The target is the MpsC domain-containing protein of a Na+-translocating membrane potential-generating system from Bacillaceae: MWEKQFESEKWIKQQIAQLYNRVNQEMYEVGVKTLKVELLQNKCIIFAEHKRVPALRALEQGNRALAEQVDAALVDEFKKRLHHLLVKELELPVRTVLKDFDPASGAASTVIYLNEKER

The starting binder is a nanobody, numbered sequentially rather than by an antibody scheme: QVQLQESGGGLVQPGGSLRLSCAASGFTFSSINMYWVRQAPEKGLEWVSTITARGSSTYYKDSVKGRFTVSRDNAKNTLYLQMNSLKPEDAAQYYCARVDFPPGSFRPLLYRGQGTQVTVSS

Folding the sequences together gives this model.
Amino acid sequence: MWEKQFESEKWIKQQIAQLYNRVNQEMYEVGVKTLKVELLQNKCIIFAEHKRVPALRALEQGNRALAEQVDAALVDEFKKRLHHLLVKELELPVRTVLKDFDPASGAASTVIYLNEKER
Amino acid sequence: QVQLQESGGGLVQPGGSLRLSCAASGFTFSSINMYWVRQAPEKGLEWVSTITARGSSTYYKDSVKGRFTVSRDNAKNTLYLQMNSLKPEDAAQYYCARVDFPPGSFRPLLYRGQGTQVTVSS
């Protein structure tokens, strides 16, 4: 005896935000300054303002070219980890996760695309 | 037909323990992540815990981390929640659930049982 209950957008936004914060904490060991999750039908957009890890700031000052390579690699790893958690924890039908990050401003954006077909 | 039946709730004093059980049928239990959610009076549904299909990973709401343990027995199609060090704020109707996202939608279909009541009083 139970009934199907439609969950609110608030719940799924909270779950996605928690996963984002977990990946960020695991990779950078700092929190985000601000985080906002918006749902647009079959896409989810995450706006974030990140704190700059002191070690990465120091690298940037001493070797900018290497810091840029490190930042790009970390973005790639972040996308992979987030994708995995979205599928594994939430069973979302994720097609791809896109992400970009501007170290100078600390701004990041992430877009989650869902599969629209079951095949 | 998906069927979920929770049991094991009751009245405990603060600091006490309860073990909730959920019997599942009507789907391939071992292939699907399972969830514990709860609802206190005049509040919405709140996520508590997730366990992956094989039981290899578990996740918890921050306020219950370290006190609650989710587990599953896929041979018995049963989900468990061990709740230790219970606090008054843990009092709620507890539901086991599976979540299904239709293609292209962030709006899940939540399948839950009738729930089992956990009451914490001094």

The site spans helices, strands and loops. From the binder's CDR3, Phe101 and Phe106 rest on a largely hydrophobic patch around target Leu92. Binder Asn33, in CDR1, meets target Glu91, and framework Trp47 lies against target Trp11. All structures and effects on binding here are computational judgments of a modelled interface, not measurements. Each round modifies the best design so far, the incumbent.

Round 1 tries Ile32Trp+Tyr111Asp. Ile32, in CDR1, grazes target Glu91, while Tyr111, in CDR3, has no stable partner. The variant is predicted to perform worse than the incumbent. It cannot be placed reliably on the target, so contacts offer no explanation.

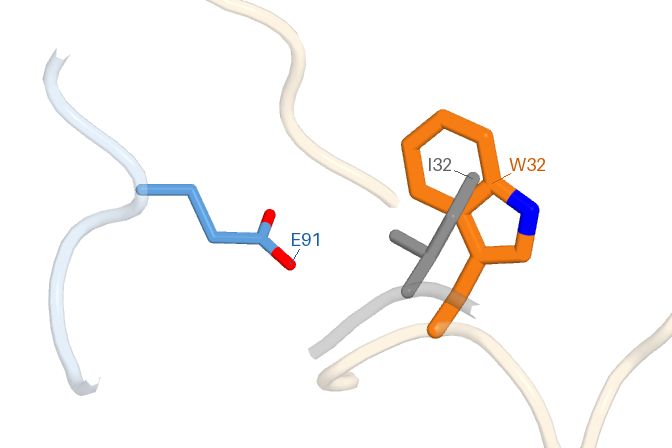
Ile32Trp is shown near target Glu91, with the old side chain gray, the new one orange and the target blue. These views use one predicted model apiece and draw its polar contacts as dashes; the text goes by what most predictions agree on, which may be fewer bonds.

Round 2, Phe101Leu+Phe106Ile, replaces both CDR3 phenylalanines. Phe101 touches target Ile12, Leu92 and Pro93, and Phe106 sits among target residues including Ile16, Leu39 and Leu114. This is likely a major setback. No dependable pose emerges, but smaller aliphatic side chains plausibly underfill the patch.

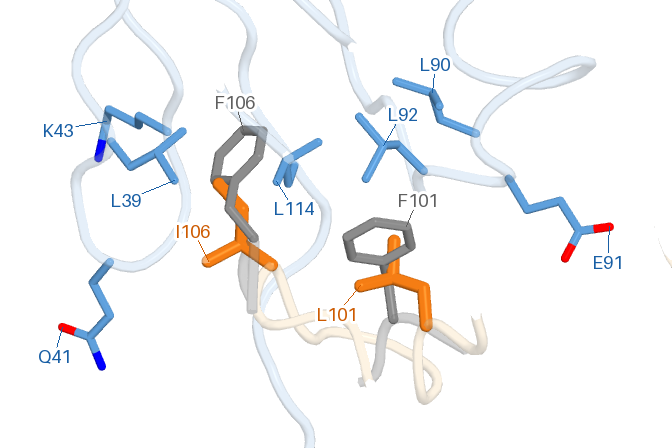
Phe101Leu+Phe106Ile is shown with target Leu39, Leu92 and Leu114.

Round 3, Asn33Asp, alters a residue that lies against target Glu91 and shares a backbone hydrogen bond with it. The complex is predicted to bind far less tightly. Its geometry is uncertain, though the new carboxylate may repel that glutamate.

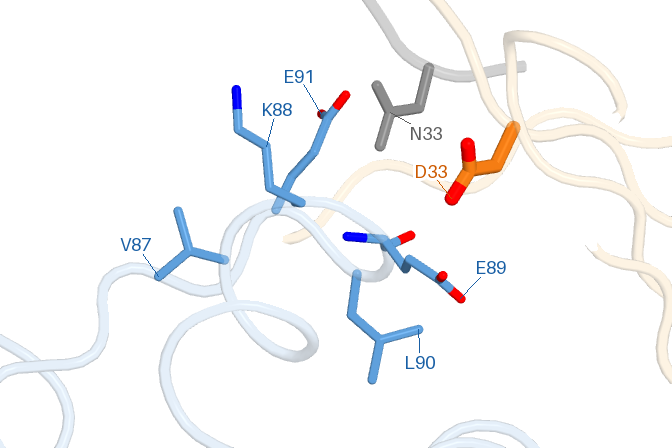
Asn33Asp is shown with target Lys88, Glu89 and Glu91.

Round 4, Asn33Lys+Arg107Tyr, changes the same asparagine and a CDR3 arginine salt-bridged to target Glu9. Predicted performance is far worse, with no reliable pose. Position 33 may need a small neutral amide, although replacing the arginine could also be responsible.

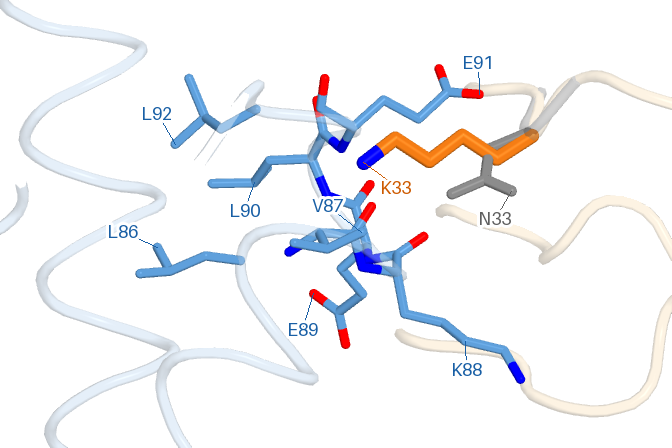
Asn33Lys is overlaid on the earlier pose, near target Lys88, Glu89 and Glu91.

Round 5 makes Tyr59Glu in CDR2, where the tyrosine only brushes target Arg22 and Glu89. It is likely an improvement and is carried forward. Glu59 forms a salt bridge with target Arg22, a plausible source of the gain. Binder Thr52, Leu109 and Arg112 also pick up target Glu89, Trp2 and Glu3, respectively.

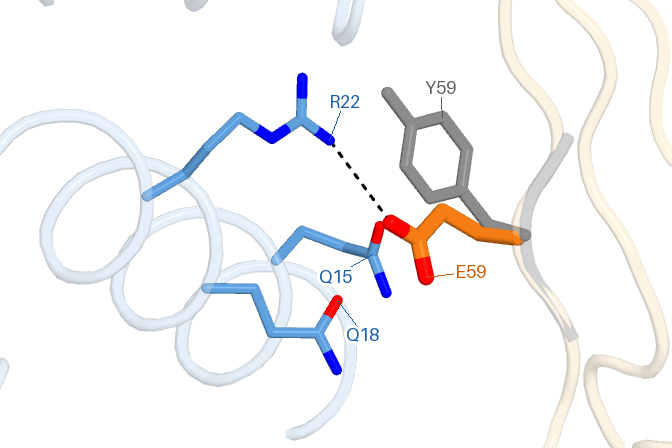
Tyr59Glu is shown near target Gln15, Gln18 and Arg22, with the old binder overlaid on the new pose.

Round 6 tests Asp100Arg+Leu110Ile in CDR3. Asp100 has no lasting contact, and Leu110 skims target Met1, Trp2 and Glu3. The complex is predicted to bind more tightly, and both substitutions join the incumbent. Arg100 lies against target Trp2, while Ile110 touches target Phe6 and pairs backbones with target Glu3. Binder Val37, Arg98 and Phe101 gain aromatic partners, though Arg112 loses its packing. A better grip on the target's N-terminal loop probably helps, but neither substitution can be credited alone.

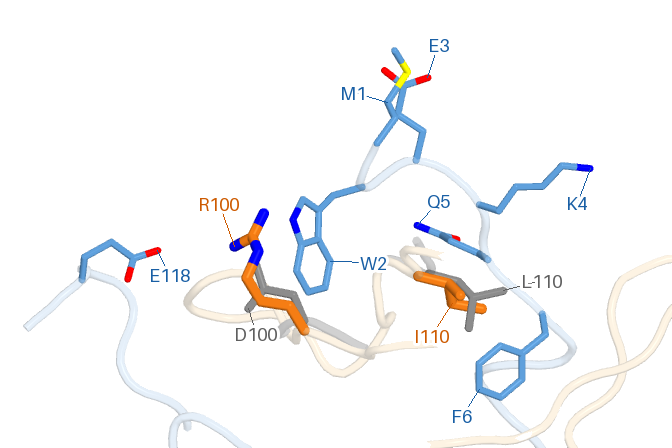
Asp100Arg+Leu110Ile is shown with target Trp2, Glu3, Phe6 and Glu118.

Round 7 is Ser57Thr+Phe101Leu. Ser57, in CDR2, hydrogen-bonds to target Arg22 and Glu89, and Phe101 now touches target Trp11 as well as its earlier partners. This form is computed to perform far worse, and its placement is unresolved. Phe101Leu also featured in round 2, which suggests the ring matters without isolating it.

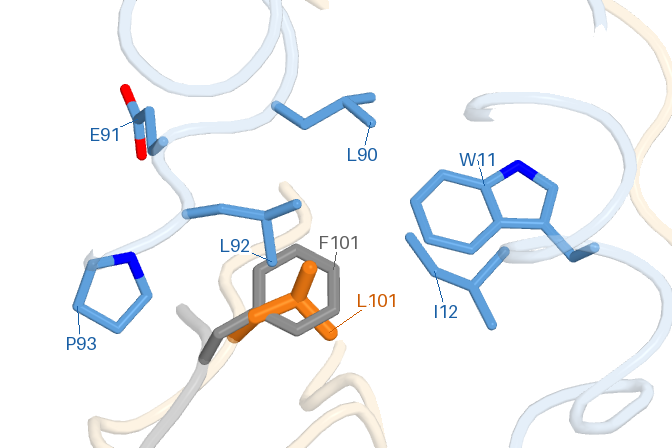
Phe101Leu is shown with target Trp11, Ile12, Leu92 and Pro93.

Round 8, Gly104Leu, adds a side chain where the CDR3 backbone hydrogen-bonds to that of target Asn115. It is likely a large setback. Leu104 keeps the bond and adds packing against target Asn42, Leu114, Asn115 and Glu116, so contacts do not explain the drop. The loop may need a backbone shape that glycine adopts more easily.

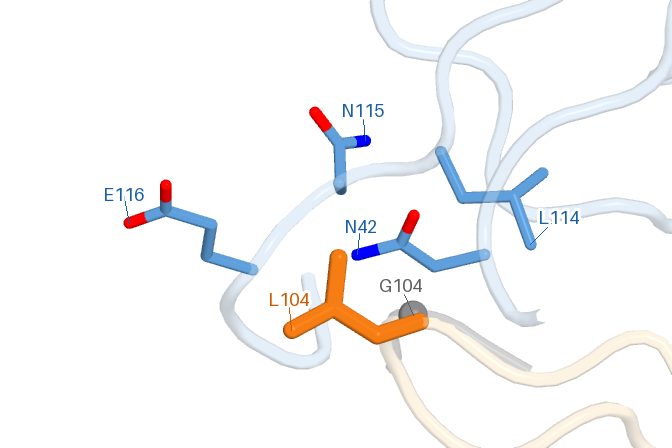
Gly104Leu is shown with target Asn42, Leu114, Asn115 and Glu116.

Round 9, Glu59Tyr, reverts the residue paired with target Arg22. The complex is predicted to bind about as tightly as the incumbent, which keeps Glu59. Tyr59 hydrogen-bonds to target Glu89, while binder Asn33 loses a bond to the backbone of target Lys88. In this background, one polar contact at position 59 apparently substitutes for another.

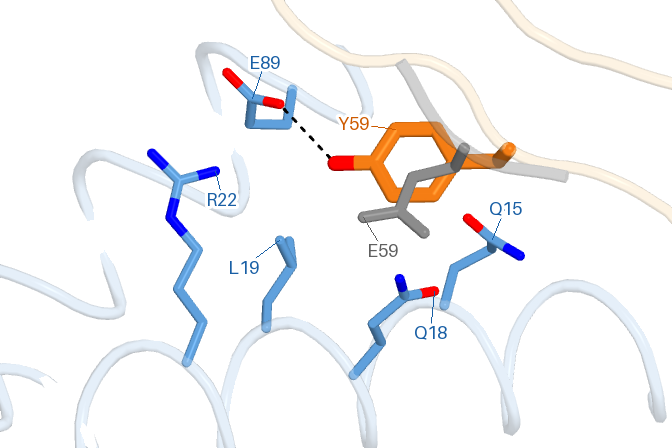
Glu59Tyr is shown with target Gln18, Arg22 and Glu89.

Round 10 makes Pro103His+Gly104Tyr. Pro103 rests along target Glu116, Lys117 and Glu118, beside the glycine's backbone bond. Modelled performance is much worse. Tyr104 spreads over that target loop, but His103 hardly reaches it, and binder Phe101 loses target Trp11. The proline and glycine probably shape CDR3 in a way that extra contacts cannot replace.

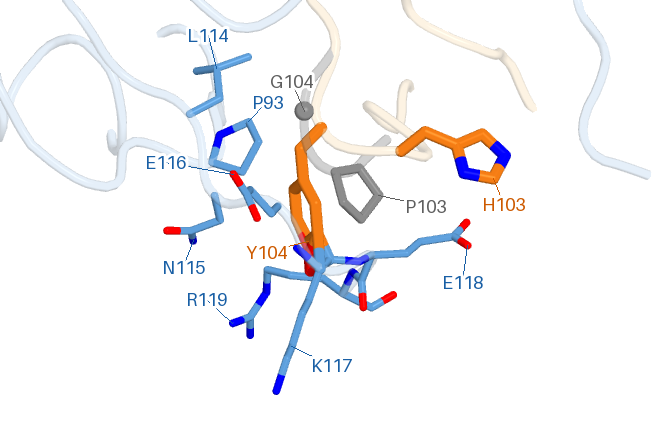
Pro103His+Gly104Tyr is shown with target Pro93 and Asn115 through Glu118.

Round 11 tries Val99Ile+Ser105Phe in CDR3. Val99 lightly touches target Trp2, Phe6 and Glu91, and Ser105 grazes target Leu114. The pair is likely a setback. Ile99 packs against target Phe6 and Trp11, but Phe105 finds no further contact and binder Phe101 loses target Pro93. The added bulk may nudge the loop out of position.

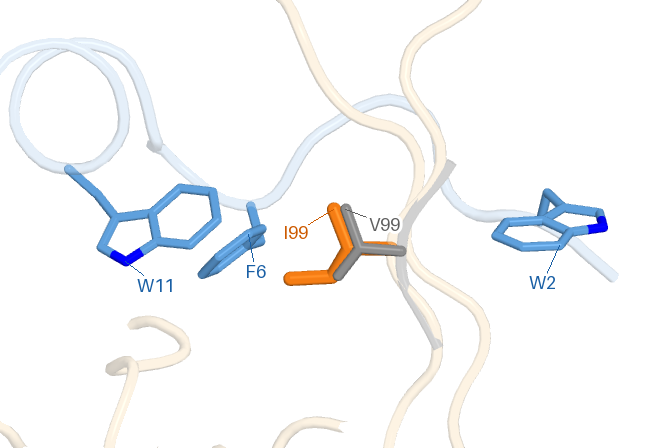
Val99Ile is shown with target Trp2, Phe6 and Trp11.

Round 12, Phe106Leu+Tyr111Phe, changes the ring in the hydrophobic patch and a tyrosine now resting on target Met1 and Trp2. Predicted binding is weaker. Phe111 keeps both partners, whereas Leu106 no longer reaches target Ile12, Ile16, Asn42 or Lys43. An underfilled patch is the likelier cause.

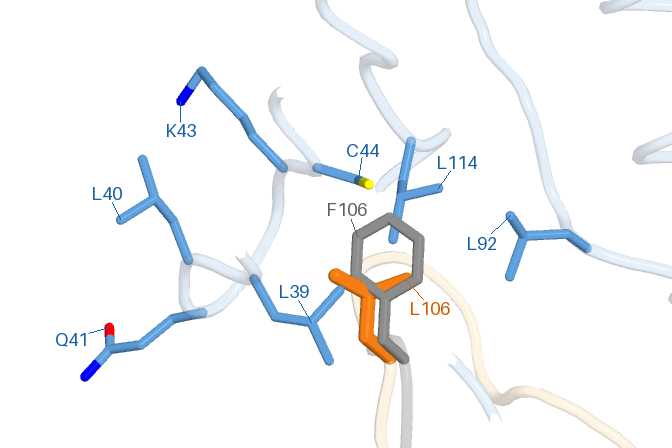
Phe106Leu is shown with target Leu39, Cys44, Leu92 and Leu114.

Round 13 combines Arg54Asp+Glu59Tyr in CDR2. Arg54 has no consistent partner, and Glu59 pairs with target Arg22. This form is predicted to perform better and becomes the incumbent. Asp54 makes a salt bridge with target Lys88, while Tyr59 lies against target Gln18 and Glu89, hydrogen-bonding to the latter. Because Glu59Tyr alone was neutral in round 9, the gain probably depends on Asp54, which puts a negative charge beside the target's lysine.

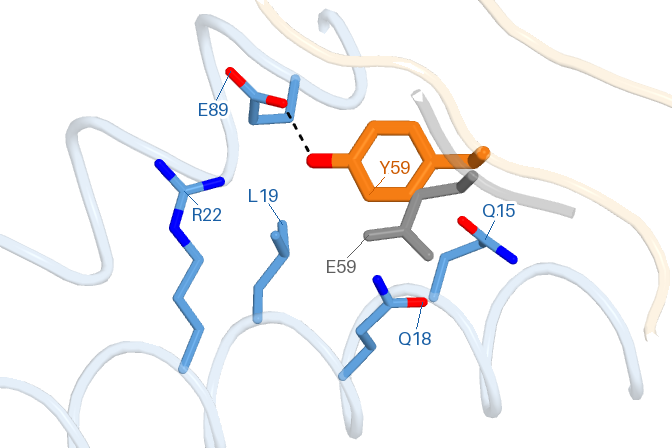
Glu59Tyr is shown among target Gln15, Gln18, Arg22 and Glu89.

Round 14, Tyr59Ser+Pro108Tyr, replaces that tyrosine and a CDR3 proline touching target Phe6 and Ser8. It is likely a step back. Tyr108 engages target Gln5, Ser8 and Trp11, but Ser59 merely brushes target Gln15, and binder Ile110 loses target Phe6. Serine may be too short, or the loop may need its proline.

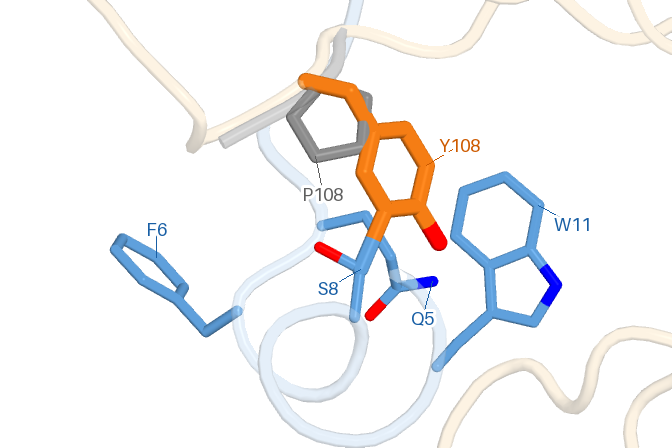
Pro108Tyr is shown with target Gln5, Phe6, Ser8 and Trp11.

Round 15, Tyr59His, swaps the ring facing target Gln18 and Glu89. Predicted binding is about as tight, and Tyr59 stays. His59 retains the hydrogen bond to target Glu89, suggesting that either polar ring can serve.

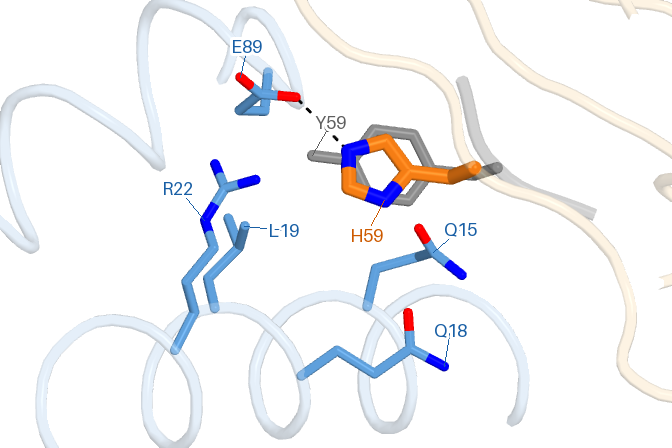
Tyr59His is shown with target Gln18, Arg22 and Glu89.

Round 16 tests Asp54Asn+Ser105Gly. Asp54 pairs with target Lys88, and Ser105 just reaches target Leu114. The variant is computed to perform far worse. Asn54 holds no partner, Gly105 makes only glancing contact, and binder Asn33, Ser56 and Phe101 each lose an interaction. Removing the charge plausibly loosens CDR2, though glycine's flexibility could also unsettle CDR3.

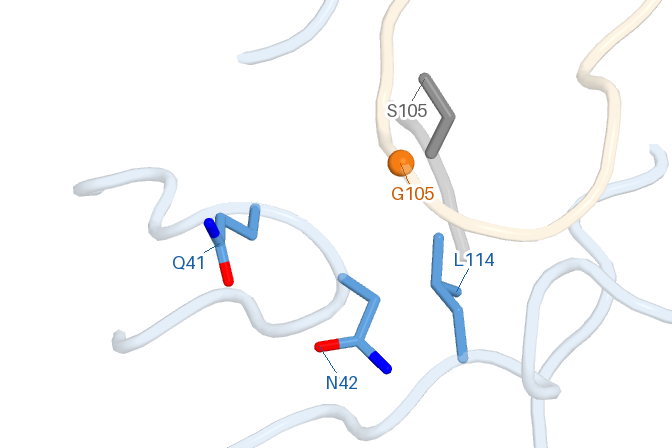
Ser105Gly is shown with target Gln41, Asn42 and Leu114.

Round 17, Phe101Trp, enlarges the ring among target Trp11, Ile12, Leu92 and Pro93. This is likely a severe setback. Trp101 keeps those partners and hydrogen-bonds to the backbone of target Leu90, but binder Asp54 loses its salt bridge and Tyr59 leaves target Gln18. The larger ring may shift the binder at CDR2's expense.

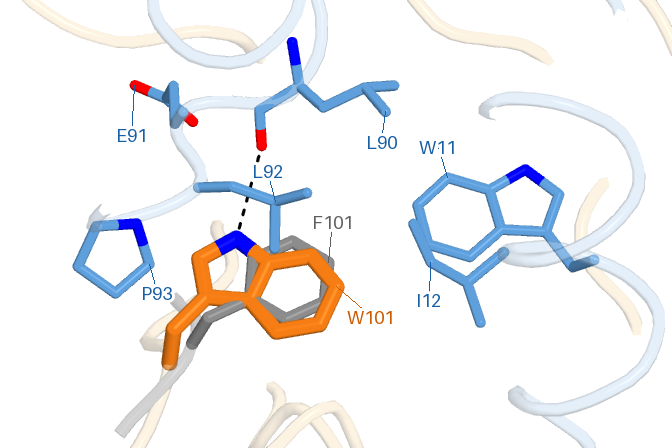
Phe101Trp is shown with target Trp11, Ile12, Leu90 and Pro93.

Round 18 makes Arg98Met+Phe106Tyr in CDR3. Arg98 lies against target Trp2, and Phe106 occupies the hydrophobic patch. The complex is predicted to bind much less tightly and has no trustworthy pose. Burying a hydroxyl could be costly, as could losing an arginine beside tryptophan.

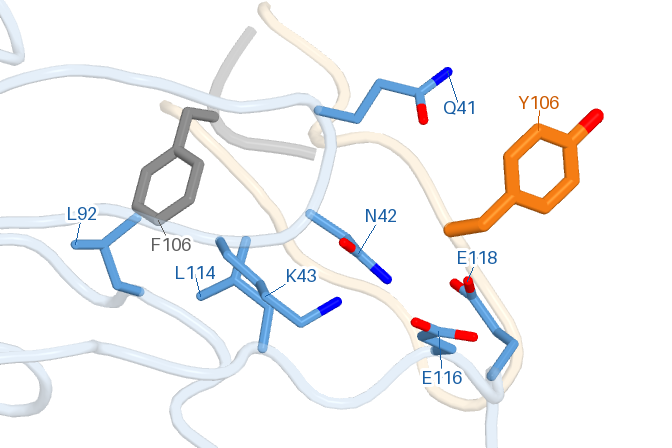
Phe106Tyr is overlaid on the earlier pose, near target Asn42, Leu92 and Leu114.

The best design is the round 13 variant, predicted to bind far better than the start. It carries Arg54Asp+Asp100Arg+Leu110Ile, with position 59 back at tyrosine: QVQLQESGGGLVQPGGSLRLSCAASGFTFSSINMYWVRQAPEKGLEWVSTITADGSSTYYKDSVKGRFTVSRDNAKNTLYLQMNSLKPEDAAQYYCARVRFPPGSFRPLIYRGQGTQVTVSS

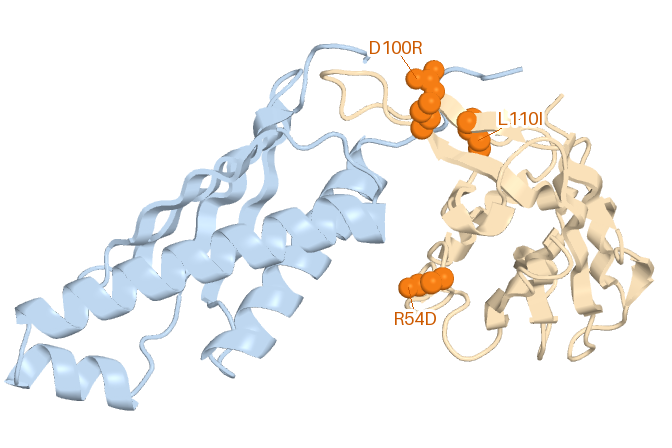
The final complex is shown with the target pale blue, the binder pale orange and side chains that differ from the start as orange spheres.

The predictions favor a binder with phenylalanines at 101 and 106 on the hydrophobic patch, Pro103 and Gly104 between them, and a neutral Asn33 beside target Glu91. Around that core, they favor an acid at 54 for target Lys88 and the pairing of Arg100 with Ile110 along the target's N-terminal loop. In the final model, Arg100 also forms a salt bridge with target Glu118. Position 59 is more tolerant, accepting glutamate, tyrosine or histidine, each long enough to reach a polar partner.

The predictions argue against resizing either phenylalanine, charging position 33 or adding bulk at 104. Extra local contacts are a poor guide on this target, since several variants gain them while losing interactions elsewhere.